# A helical minibinder against a Streptomycetaceae histidine kinase

The starting design is a 71-residue minibinder that lays two helices against a mostly helical patch of a histidine kinase from Streptomycetaceae.

Target sequence: MKVSEVMSAPAVAVPARTHLREAARRMDAYDVGCVLVTDGGELCGIVTDRDLAVRVLTRGLDAGTRVDEVMTRPVTTVAATDDIHVAYRAFRRSGVRRLPVLDGRRVVGVLAVDDLLMDVFLRIGDLLGPVAWSVVKEPPGPPSMQRKT

Starting design: PPNLSPEELEREQERVNVLVMLAAQQAVKAILEERYRYVVEVTGDEKEARALEEILRIHDRVERRFKRMLQ

A model of the two together, with the target as the first chain:
């Protein structure tokens, strides 16, 4: 299974000089917990909603602060074509909860711990859902099969 | 329900699969919530409590995603 099969795409990204107000607006509008920060089209950092809450409040920053002043760098990344075990190792080793996903130098998505946890439950559903469906779709005795309406 | 179209049957099967996914996720979350209460109320282990809070937040987000799939 490849990283690209589980990741969230497309990536939500902003230029390095973007103000925190716009970054937060993007997070809200796209319902994402982070934005990737780019400079000259290349990934240079990441800002999470947690980073905003903690760093803005504890440092007394305002909404006019630029994302490159608060972003996390350097950024651990994975390739879209990597096997998913590469991502599991990266999460375990780094403790980060989100990994930018690259195809060459291009940012193509974000892989979160959430995506992997959801994939675990998707696999449980793929395994057991057909069993449940085989029971539910089976016609019960004559009264329920005899309804004409 | 009898006499569903092929498209309606496929949609209902998909819905059943998502309900199983959600049920499994909710069962795991419930166990972790029970452990969290025990840690906070009985052991007082602040590190474990913080870890469980983070894991439960992840579960909450995943739960919302499965619920949207049912709408």
């Amino acid at each position: 299974m490849k990283v690209s099969e589980v990741m969230s795409a497309p990536a939500v990204a902003v230029p390095a000089r973007t103000h925190l107000r716009e970054a937060a607006r993007r997070m809200d509008a796209y319902d994402v917990g982070c934005v990737l920060v780019t400079d000259g089209g290349e990934l240079c950092g990441i800002v999470t909603d947690r980073d905003l809450a903690v760093r803005v409040l504890t440092r007394g920053l305002d909404a006019g602060t630029r994302v490159d002043e608060v972003m996390t760098r350097p950024v651990t990344t994975v390739a879209a074509t990597d096997d998913i075990h590469v991502a599991y190792r990266a999460f375990r080793r780094s403790g980060v909860r989100r990994l930018p996903v690259l195809d060459g130098r291009r940012v193509v998505g974000v892989l979160a711990v959430d995506d992997l946890l959801m994939d675990v439950f998707l696999r449980i559903g793929d395994l057991l859902g057909p069993v449940a469906w085989s029971v539910v779709k089976e016609p019960p005795g004559p009264p329920s099969m005899q309804r004409k309406t | 329900p009898p006499n569903l179209s092929p498209e309606e049957l496929e949609r209902e099967q998909e819905r059943v699969n998502v309900l199983v996914m959600l049920a499994a996720q909710q069962a795991v979350k419930a166990i972790l919530e029970e452990r969290y209460r025990y840690v906070v109320e009985v052991t007082g282990d602040e590190k474990e409590a913080r870890a469980l809070e983070e894991i439960l937040r992840i579960h909450d987000r995943v739960e919302r995603r499965f619920k949207r799939m049912l709408q």

All structures and effects on binding described here are computed predictions, not measurements.

On binder helix 1, Leu9, Glu12, Gln13 and Val16 gather around target Trp133. Binder Asn17 and Val20 lie over target Gly129 and Gly125, while Met21, Ala24, Gln25 and Val28 meet target Phe121. Helix 2 sets His59, Val62 and Phe66 against the target's nonpolar Leu117, Met118, Phe121 and Leu122. Binder Glu54 forms salt bridges with target Arg50 and Arg97, as do Arg61 and Arg65 with target Asp114 and Asp115.

Each step mutates the parent, meaning the best design so far.

## Step 1: V16I/V28F/H59F/F66L

V16I/V28F/H59F/F66L, applied to this binder, yields a tighter predicted binder and becomes the parent. Ile16 extends to target Val136, Phe28 meets target Phe121, and Phe59 covers target Leu117 and Phe121. The smaller Leu66 keeps only target Met118, while binder Met69 picks up target Leu122 and Glu54 loses its bridge to target Arg50. A more nonpolar enclosure of Phe121 may explain the gain, though no mutation is isolated.

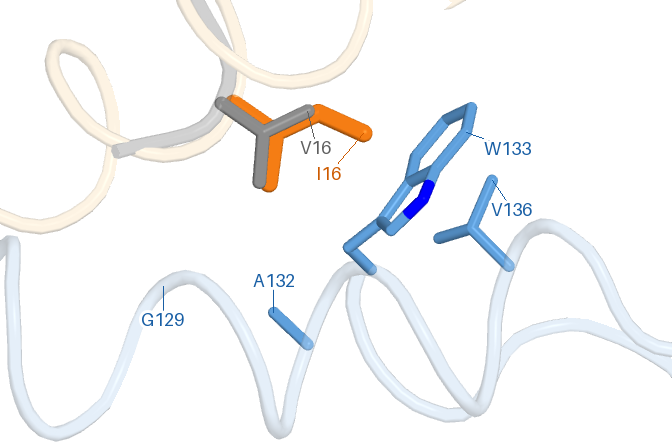
V16I beside target Ala132, Trp133 and Val136, with the old side chain gray, the new one orange and target residues blue. These views use one predicted model apiece and draw its polar contacts as dashes; the text follows the consensus of the predictions, so the two can differ.

## Step 2: E12D/R15E/F28M/E54Q

According to the prediction, the E12D/R15E/F28M/E54Q variant binds worse than the parent. Asp12 and Met28 still touch target Trp133 and Phe121, and position 15 has no steady partner. Gln54 trades the salt bridge with target Arg97 for a hydrogen bond. Losing that charge, or the ring at 28, could be the cost.

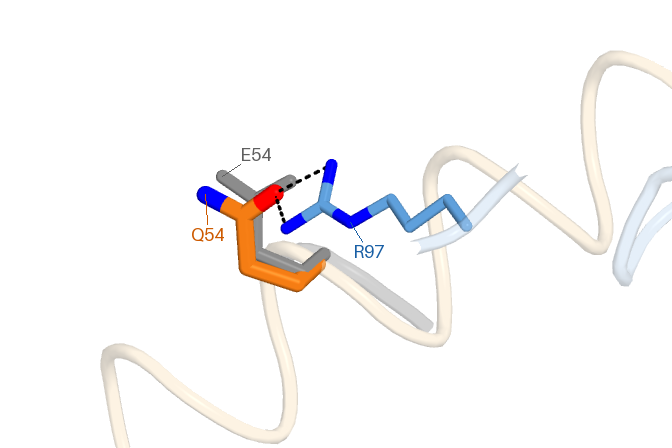
E54Q beside target Arg97.

## Step 3: R15N/I16R/M21L/L66M

Our model suggests that R15N/I16R/M21L/L66M severely hinders recognition of the target. The variant cannot be placed reliably, so its contacts are unknown. Arg16 puts a charge where isoleucine lay against target Ala132, Trp133 and Val136, and branched Leu21 may fit poorly over target Gly125.

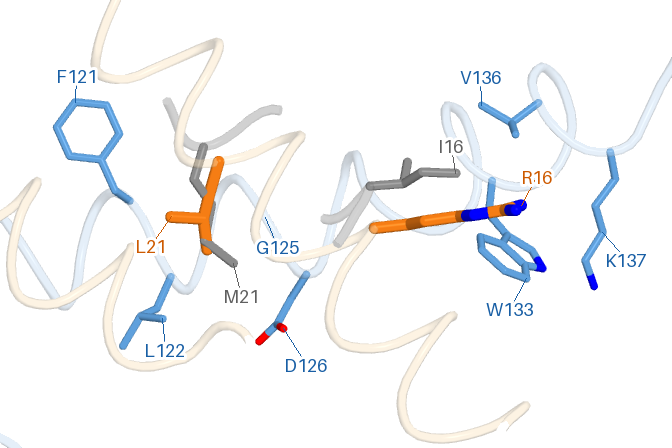
M21L and I16R with target Phe121, Gly125, Trp133 and Val136.

## Step 4: L9Q/E12R/V20L/R65Y

When you put L9Q/E12R/V20L/R65Y into the binder, predicted affinity falls sharply, and no dependable pose emerges. Two neighbors of target Trp133 change, Leu20 adds bulk near target Leu128, and Tyr65 cannot keep the salt bridge to target Asp115. Any of these might contribute.

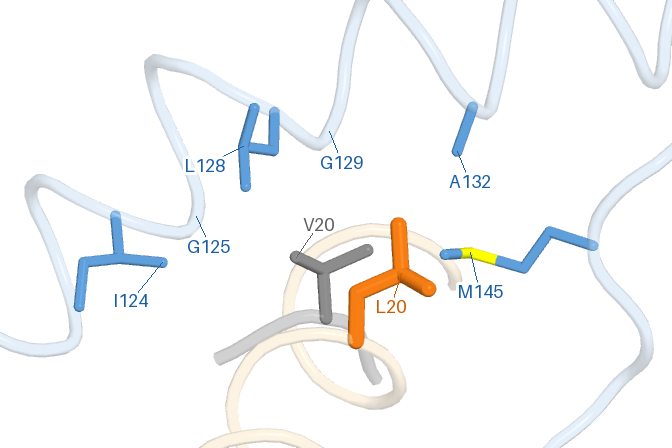
V20L laid onto the parent's pose, near target Gly125, Leu128 and Gly129.

## Step 5: I16R/A24G

Predicted affinity for the I16R/A24G variant goes down steeply, leaving its placement uncertain. Arginine again replaces a nonpolar contact with target Trp133. Gly24 removes the methyl group that touched target Phe121 and Ile124, and may also loosen the helix.

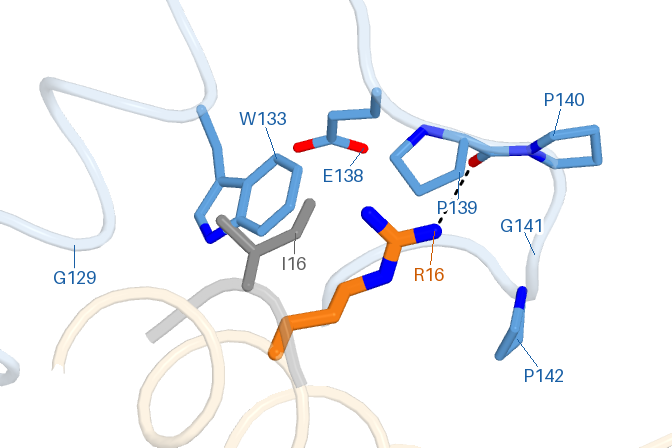
I16R with target Gly129, Trp133 and Glu138.

## Step 6: M21L/F28K/E54I/R65H

M21L/F28K/E54I/R65H yields a much looser binder in the model, with no trustworthy docking. The parent's salt bridges to target Arg97 and Asp115 both lose their charged binder partner, and lysine replaces a ring against target Phe121. Polar and nonpolar contacts probably suffer together.

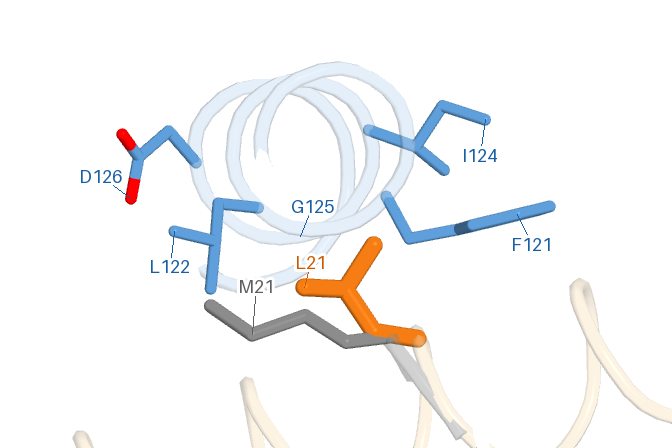
M21L laid onto the parent's pose, near target Phe121, Leu122 and Gly125.

## Step 7: Q13M/E54Y

According to the prediction, the Q13M/E54Y variant binds worse than the parent. Met13 touches target Trp133 as glutamine did. Tyr54 lies against target Arg97 and hydrogen-bonds to it, but offers no charge. As in step 2, this suggests that a neutral partner serves Arg97 less well.

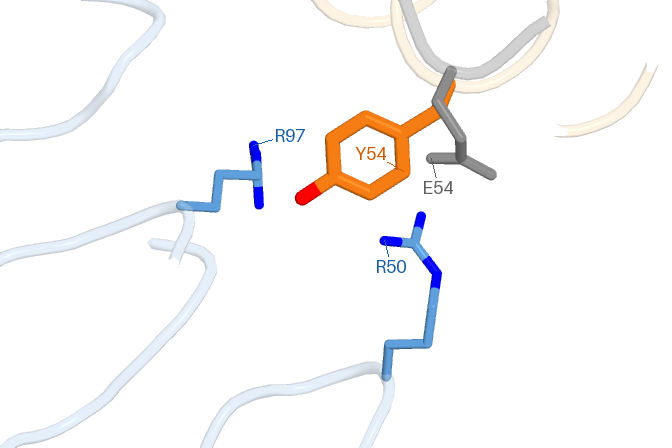
E54Y with target Arg50 and Arg97.

## Step 8: R65G/L66W

Our model suggests that R65G/L66W greatly hinders recognition, and it finds no clear binding mode. Glycine gives up the bridge to target Asp115 and a contact with target Met118. Tryptophan may be too large where Leu66 met that same methionine.

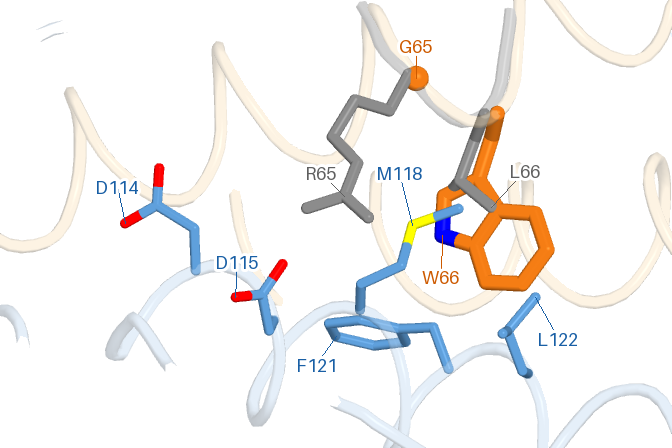
L66W and R65G laid onto the parent's pose, near target Asp115, Met118 and Leu122.

## Step 9: L9M/R61K

When you put L9M/R61K into the binder, predicted affinity roughly holds, and the parent stays. Met9 keeps the contact with target Trp133. Lys61, close to target Arg98, touches target Asp114 without bridging it. Binder Arg65 now bridges Asp114, which may compensate.

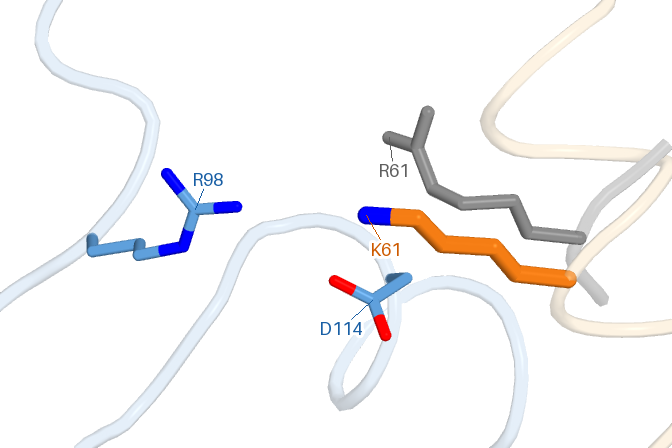
R61K with target Arg98 and Asp114.

## Step 10: E12I/M21K/F28V/E54L

Predicted affinity for the E12I/M21K/F28V/E54L variant goes far down, and its pose is unresolved. Lys21 would bring a charge to methionine's place against target Phe121, Leu122 and Gly125, which is probably costly. Val28 offers Phe121 less surface, and Leu54 cannot pair with target Arg97.

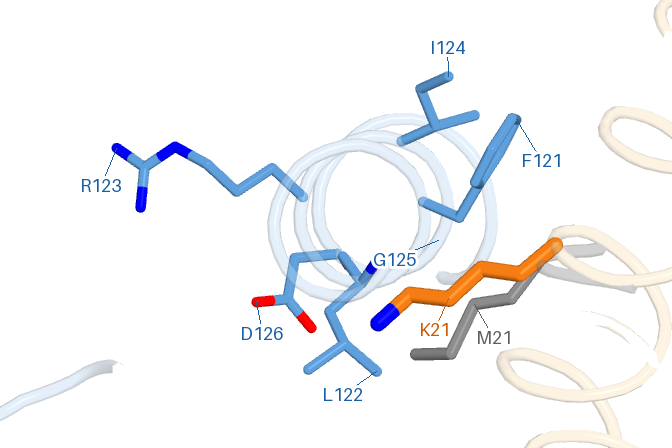
M21K laid onto the parent's pose, near target Phe121, Leu122 and Gly125.

## Step 11: R15L/N17T/A23W/V62N

R15L/N17T/A23W/V62N, applied to the parent, yields a far looser predicted binder with no settled position. Residues 15 and 23 had no steady target contact, so suspicion falls on the others. Thr17 adds a branch beside target Gly129, and polar Asn62 replaces a valine against target Leu117 and Met118.

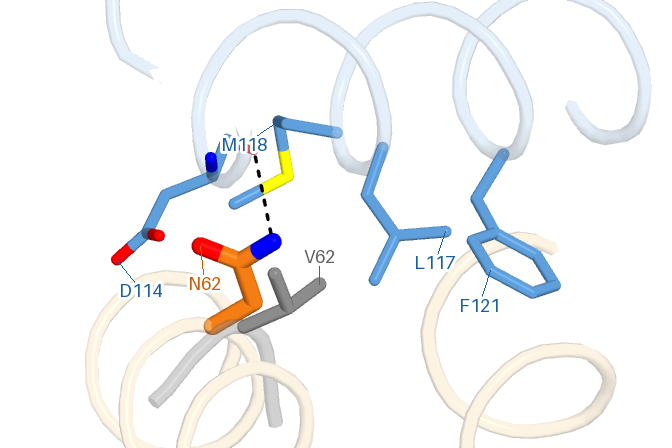
V62N with target Asp114, Leu117 and Met118.

## Step 12: A24N/Q26F

The A24N/Q26F variant is predicted to bind worse than the parent. Asn24 adds a hydrogen bond to the backbone of target Phe121, while Phe26 finds no lasting partner. The binder shifts, gaining contacts with target Met118, Leu122 and Ile124, but its Leu9, Glu12 and Gln13 all leave target Trp133. The larger residue at 24 may lever that end of the helix away.

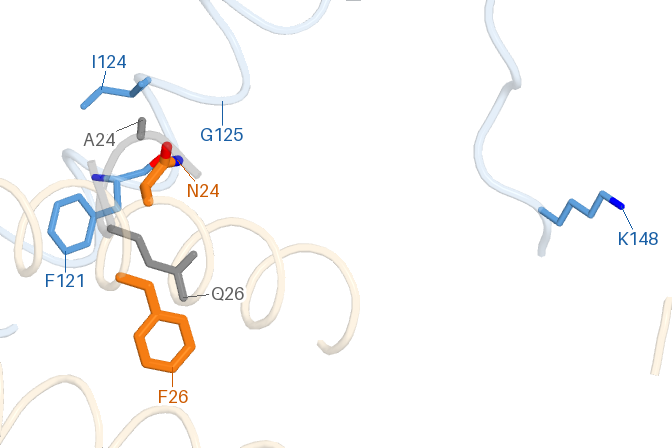
A24N and Q26F with target Phe121, Ile124 and Gly125.

## Step 13: L9F/Q25F/R61E/L66P

Our model suggests that L9F/Q25F/R61E/L66P strongly hinders recognition, and it gives no credible complex. Glu61 would face target Asp114 with a like charge, and Pro66 probably disrupts helix 2. The effect of the new rings near target Trp133 and Phe121 cannot be separated out.

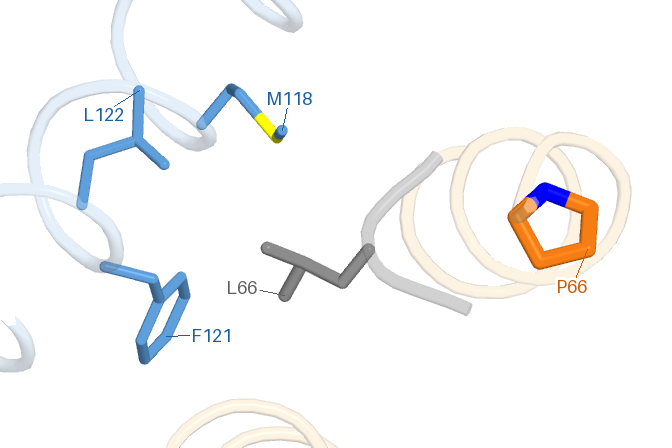
L66P laid onto the parent's pose, near target Met118, Phe121 and Leu122.

## Step 14: E12D/I16L/N17D/L66F

When you put E12D/I16L/N17D/L66F into the binder, expected affinity falls a long way, and the docking becomes unreliable. The parent's contacts do not readily explain this, since the changes are modest and Phe66 was in the starting design. One possibility is that Asp17, beside target Gly129, brings a negative charge too near target Asp126.

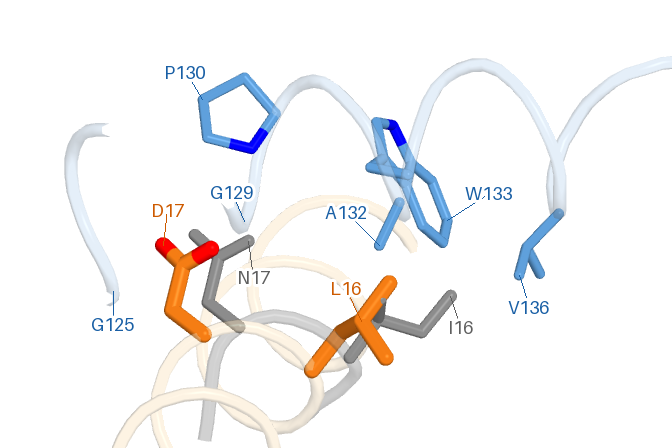
I16L and N17D with target Gly125, Gly129 and Trp133.

## Step 15: V20N/A24G/F59M/L66K

Predicted affinity for the V20N/A24G/F59M/L66K variant drops heavily, with no convincing placement. Asn20 and Lys66 put polar groups where the parent touched target Leu128 and Met118. Gly24 and Met59 remove a methyl and a ring from around target Phe121. The nonpolar face is probably eroded on both helices.

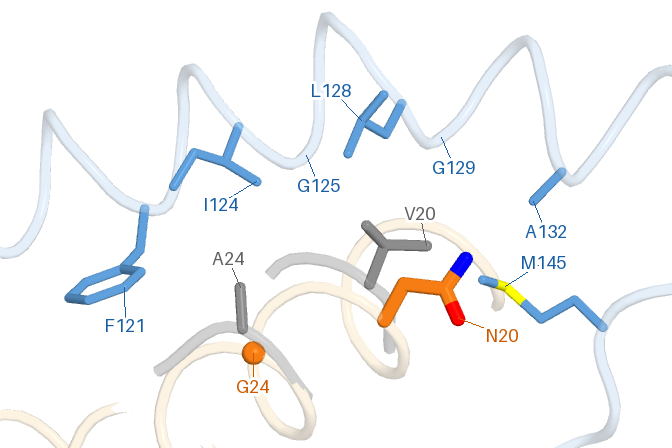
V20N and A24G laid onto the parent's pose, near target Phe121, Ile124 and Leu128.

## Step 16: E12K/E54A/I58F/F59L

E12K/E54A/I58F/F59L yields a much looser modelled binder whose orientation is in doubt. Possible causes include the charge reversal beside target Trp133, the lost bridge to target Arg97, extra bulk against target Asp114 and the missing ring against target Leu117 and Phe121.

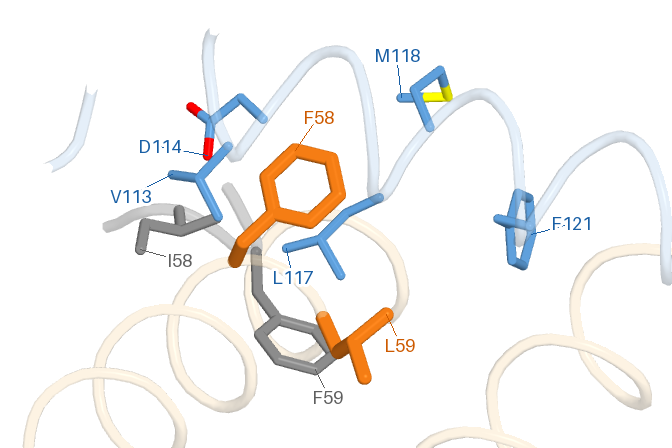
I58F and F59L with target Asp114, Leu117 and Phe121.

## Step 17: E12S/Q13G/A23Y/V62M

According to the prediction, the E12S/Q13G/A23Y/V62M variant binds far worse than the parent, and its contacts cannot be assigned. Ser12 and Gly13 offer target Trp133 less surface, and Met62 may overfill valine's place by target Leu117 and Met118. Position 23 had no steady contact to lose.

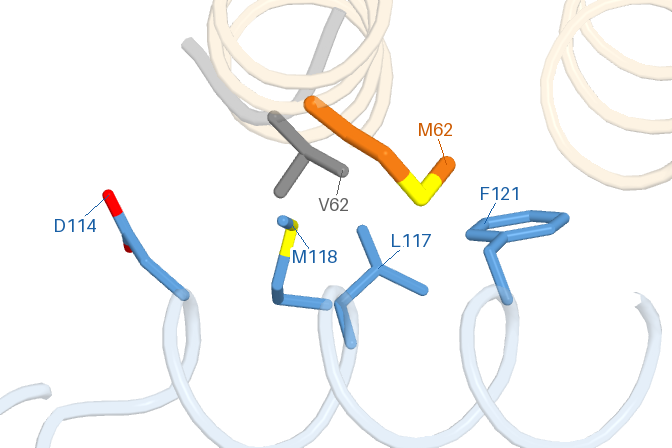
V62M laid onto the parent's pose, near target Asp114, Leu117 and Met118.

## Step 18: L9M/Q25M/I58K/V62L

Our model suggests that L9M/Q25M/I58K/V62L badly hinders recognition, leaving no well-defined pose. Met9 was tolerated in step 9, which points toward the other mutations. Leu62 may crowd target Leu117 and Met118, while Met25 and Lys58 alter the packing against target Phe121 and Asp114.

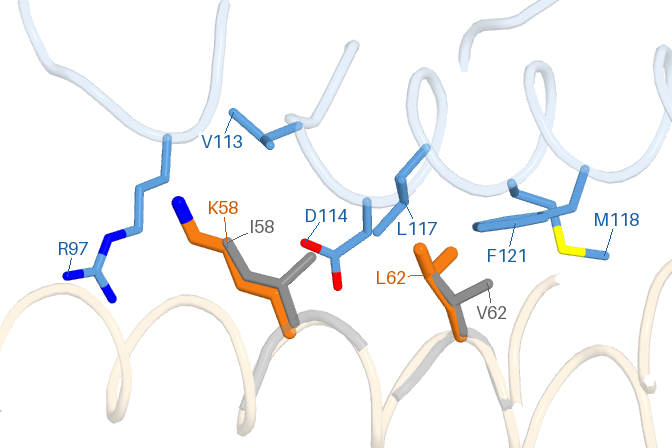
V62L and I58K laid onto the parent's pose, near target Arg97, Asp114, Leu117 and Met118.

## Step 19: L19A/M21A

When you put L19A/M21A into the binder, predicted affinity rises greatly, and the variant becomes the parent. Position 19 has no steady target contact before or after. Ala21 keeps target Phe121 and Leu122 but no longer reaches Gly125. Binder Asn17 now meets target Gly125 and Asp126, and Ile16 gains target Gly129. Glycines leave the target helix flat here, so a short residue at 21 may let helix 1 settle closer, though L19A could also contribute.

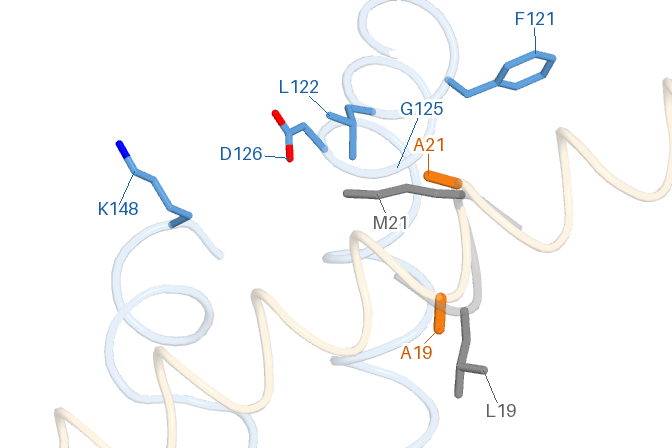
M21A and L19A with target Phe121, Leu122, Gly125 and Asp126.

## The final design: V16I/L19A/M21A/V28F/H59F/F66L

The best design carries the mutations of steps 1 and 19. It is predicted to bind far better than the start, with a confidently modelled interface.

Final sequence: PPNLSPEELEREQERINVAVALAAQQAFKAILEERYRYVVEVTGDEKEARALEEILRIFDRVERRLKRMLQ

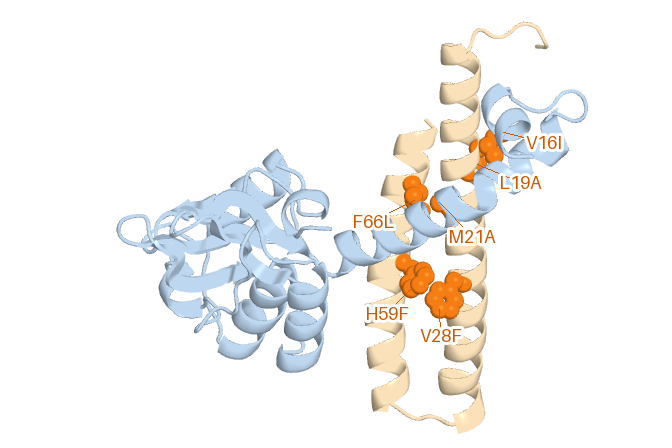
The final complex, with the target pale blue, the binder pale orange and side chains that differ from the start as orange spheres.

## What this target wants from a binder

The predictions favor a nonpolar face around target Leu117, Met118, Phe121 and Leu122. The binder supplies it with aromatic Phe28 and Phe59, compact Val62, and Leu66 and Met69. Along target Phe121 to Gly129, they favor small binder residues: Ala21, Ala24, Val20 and neutral Asn17. Target Trp133 is a second anchor, covered by the binder's nonpolar Ile16 together with Leu9, Glu12 and Gln13.

At the polar edge, the predictions favor an acid at binder position 54 for target Arg97, and bases at 61 and 65 for target Asp114 and Asp115. Lysine at 61 and methionine at 9 appear tolerated.

They disfavor variants with charge at binder positions 16, 17, 21, 28 or 66, larger or polar residues at 20, 24 or 62, a neutral residue at 54 or 65, or glycine or proline in the contact helices. Every mutation arrives with others, so these position-by-position preferences remain inferences.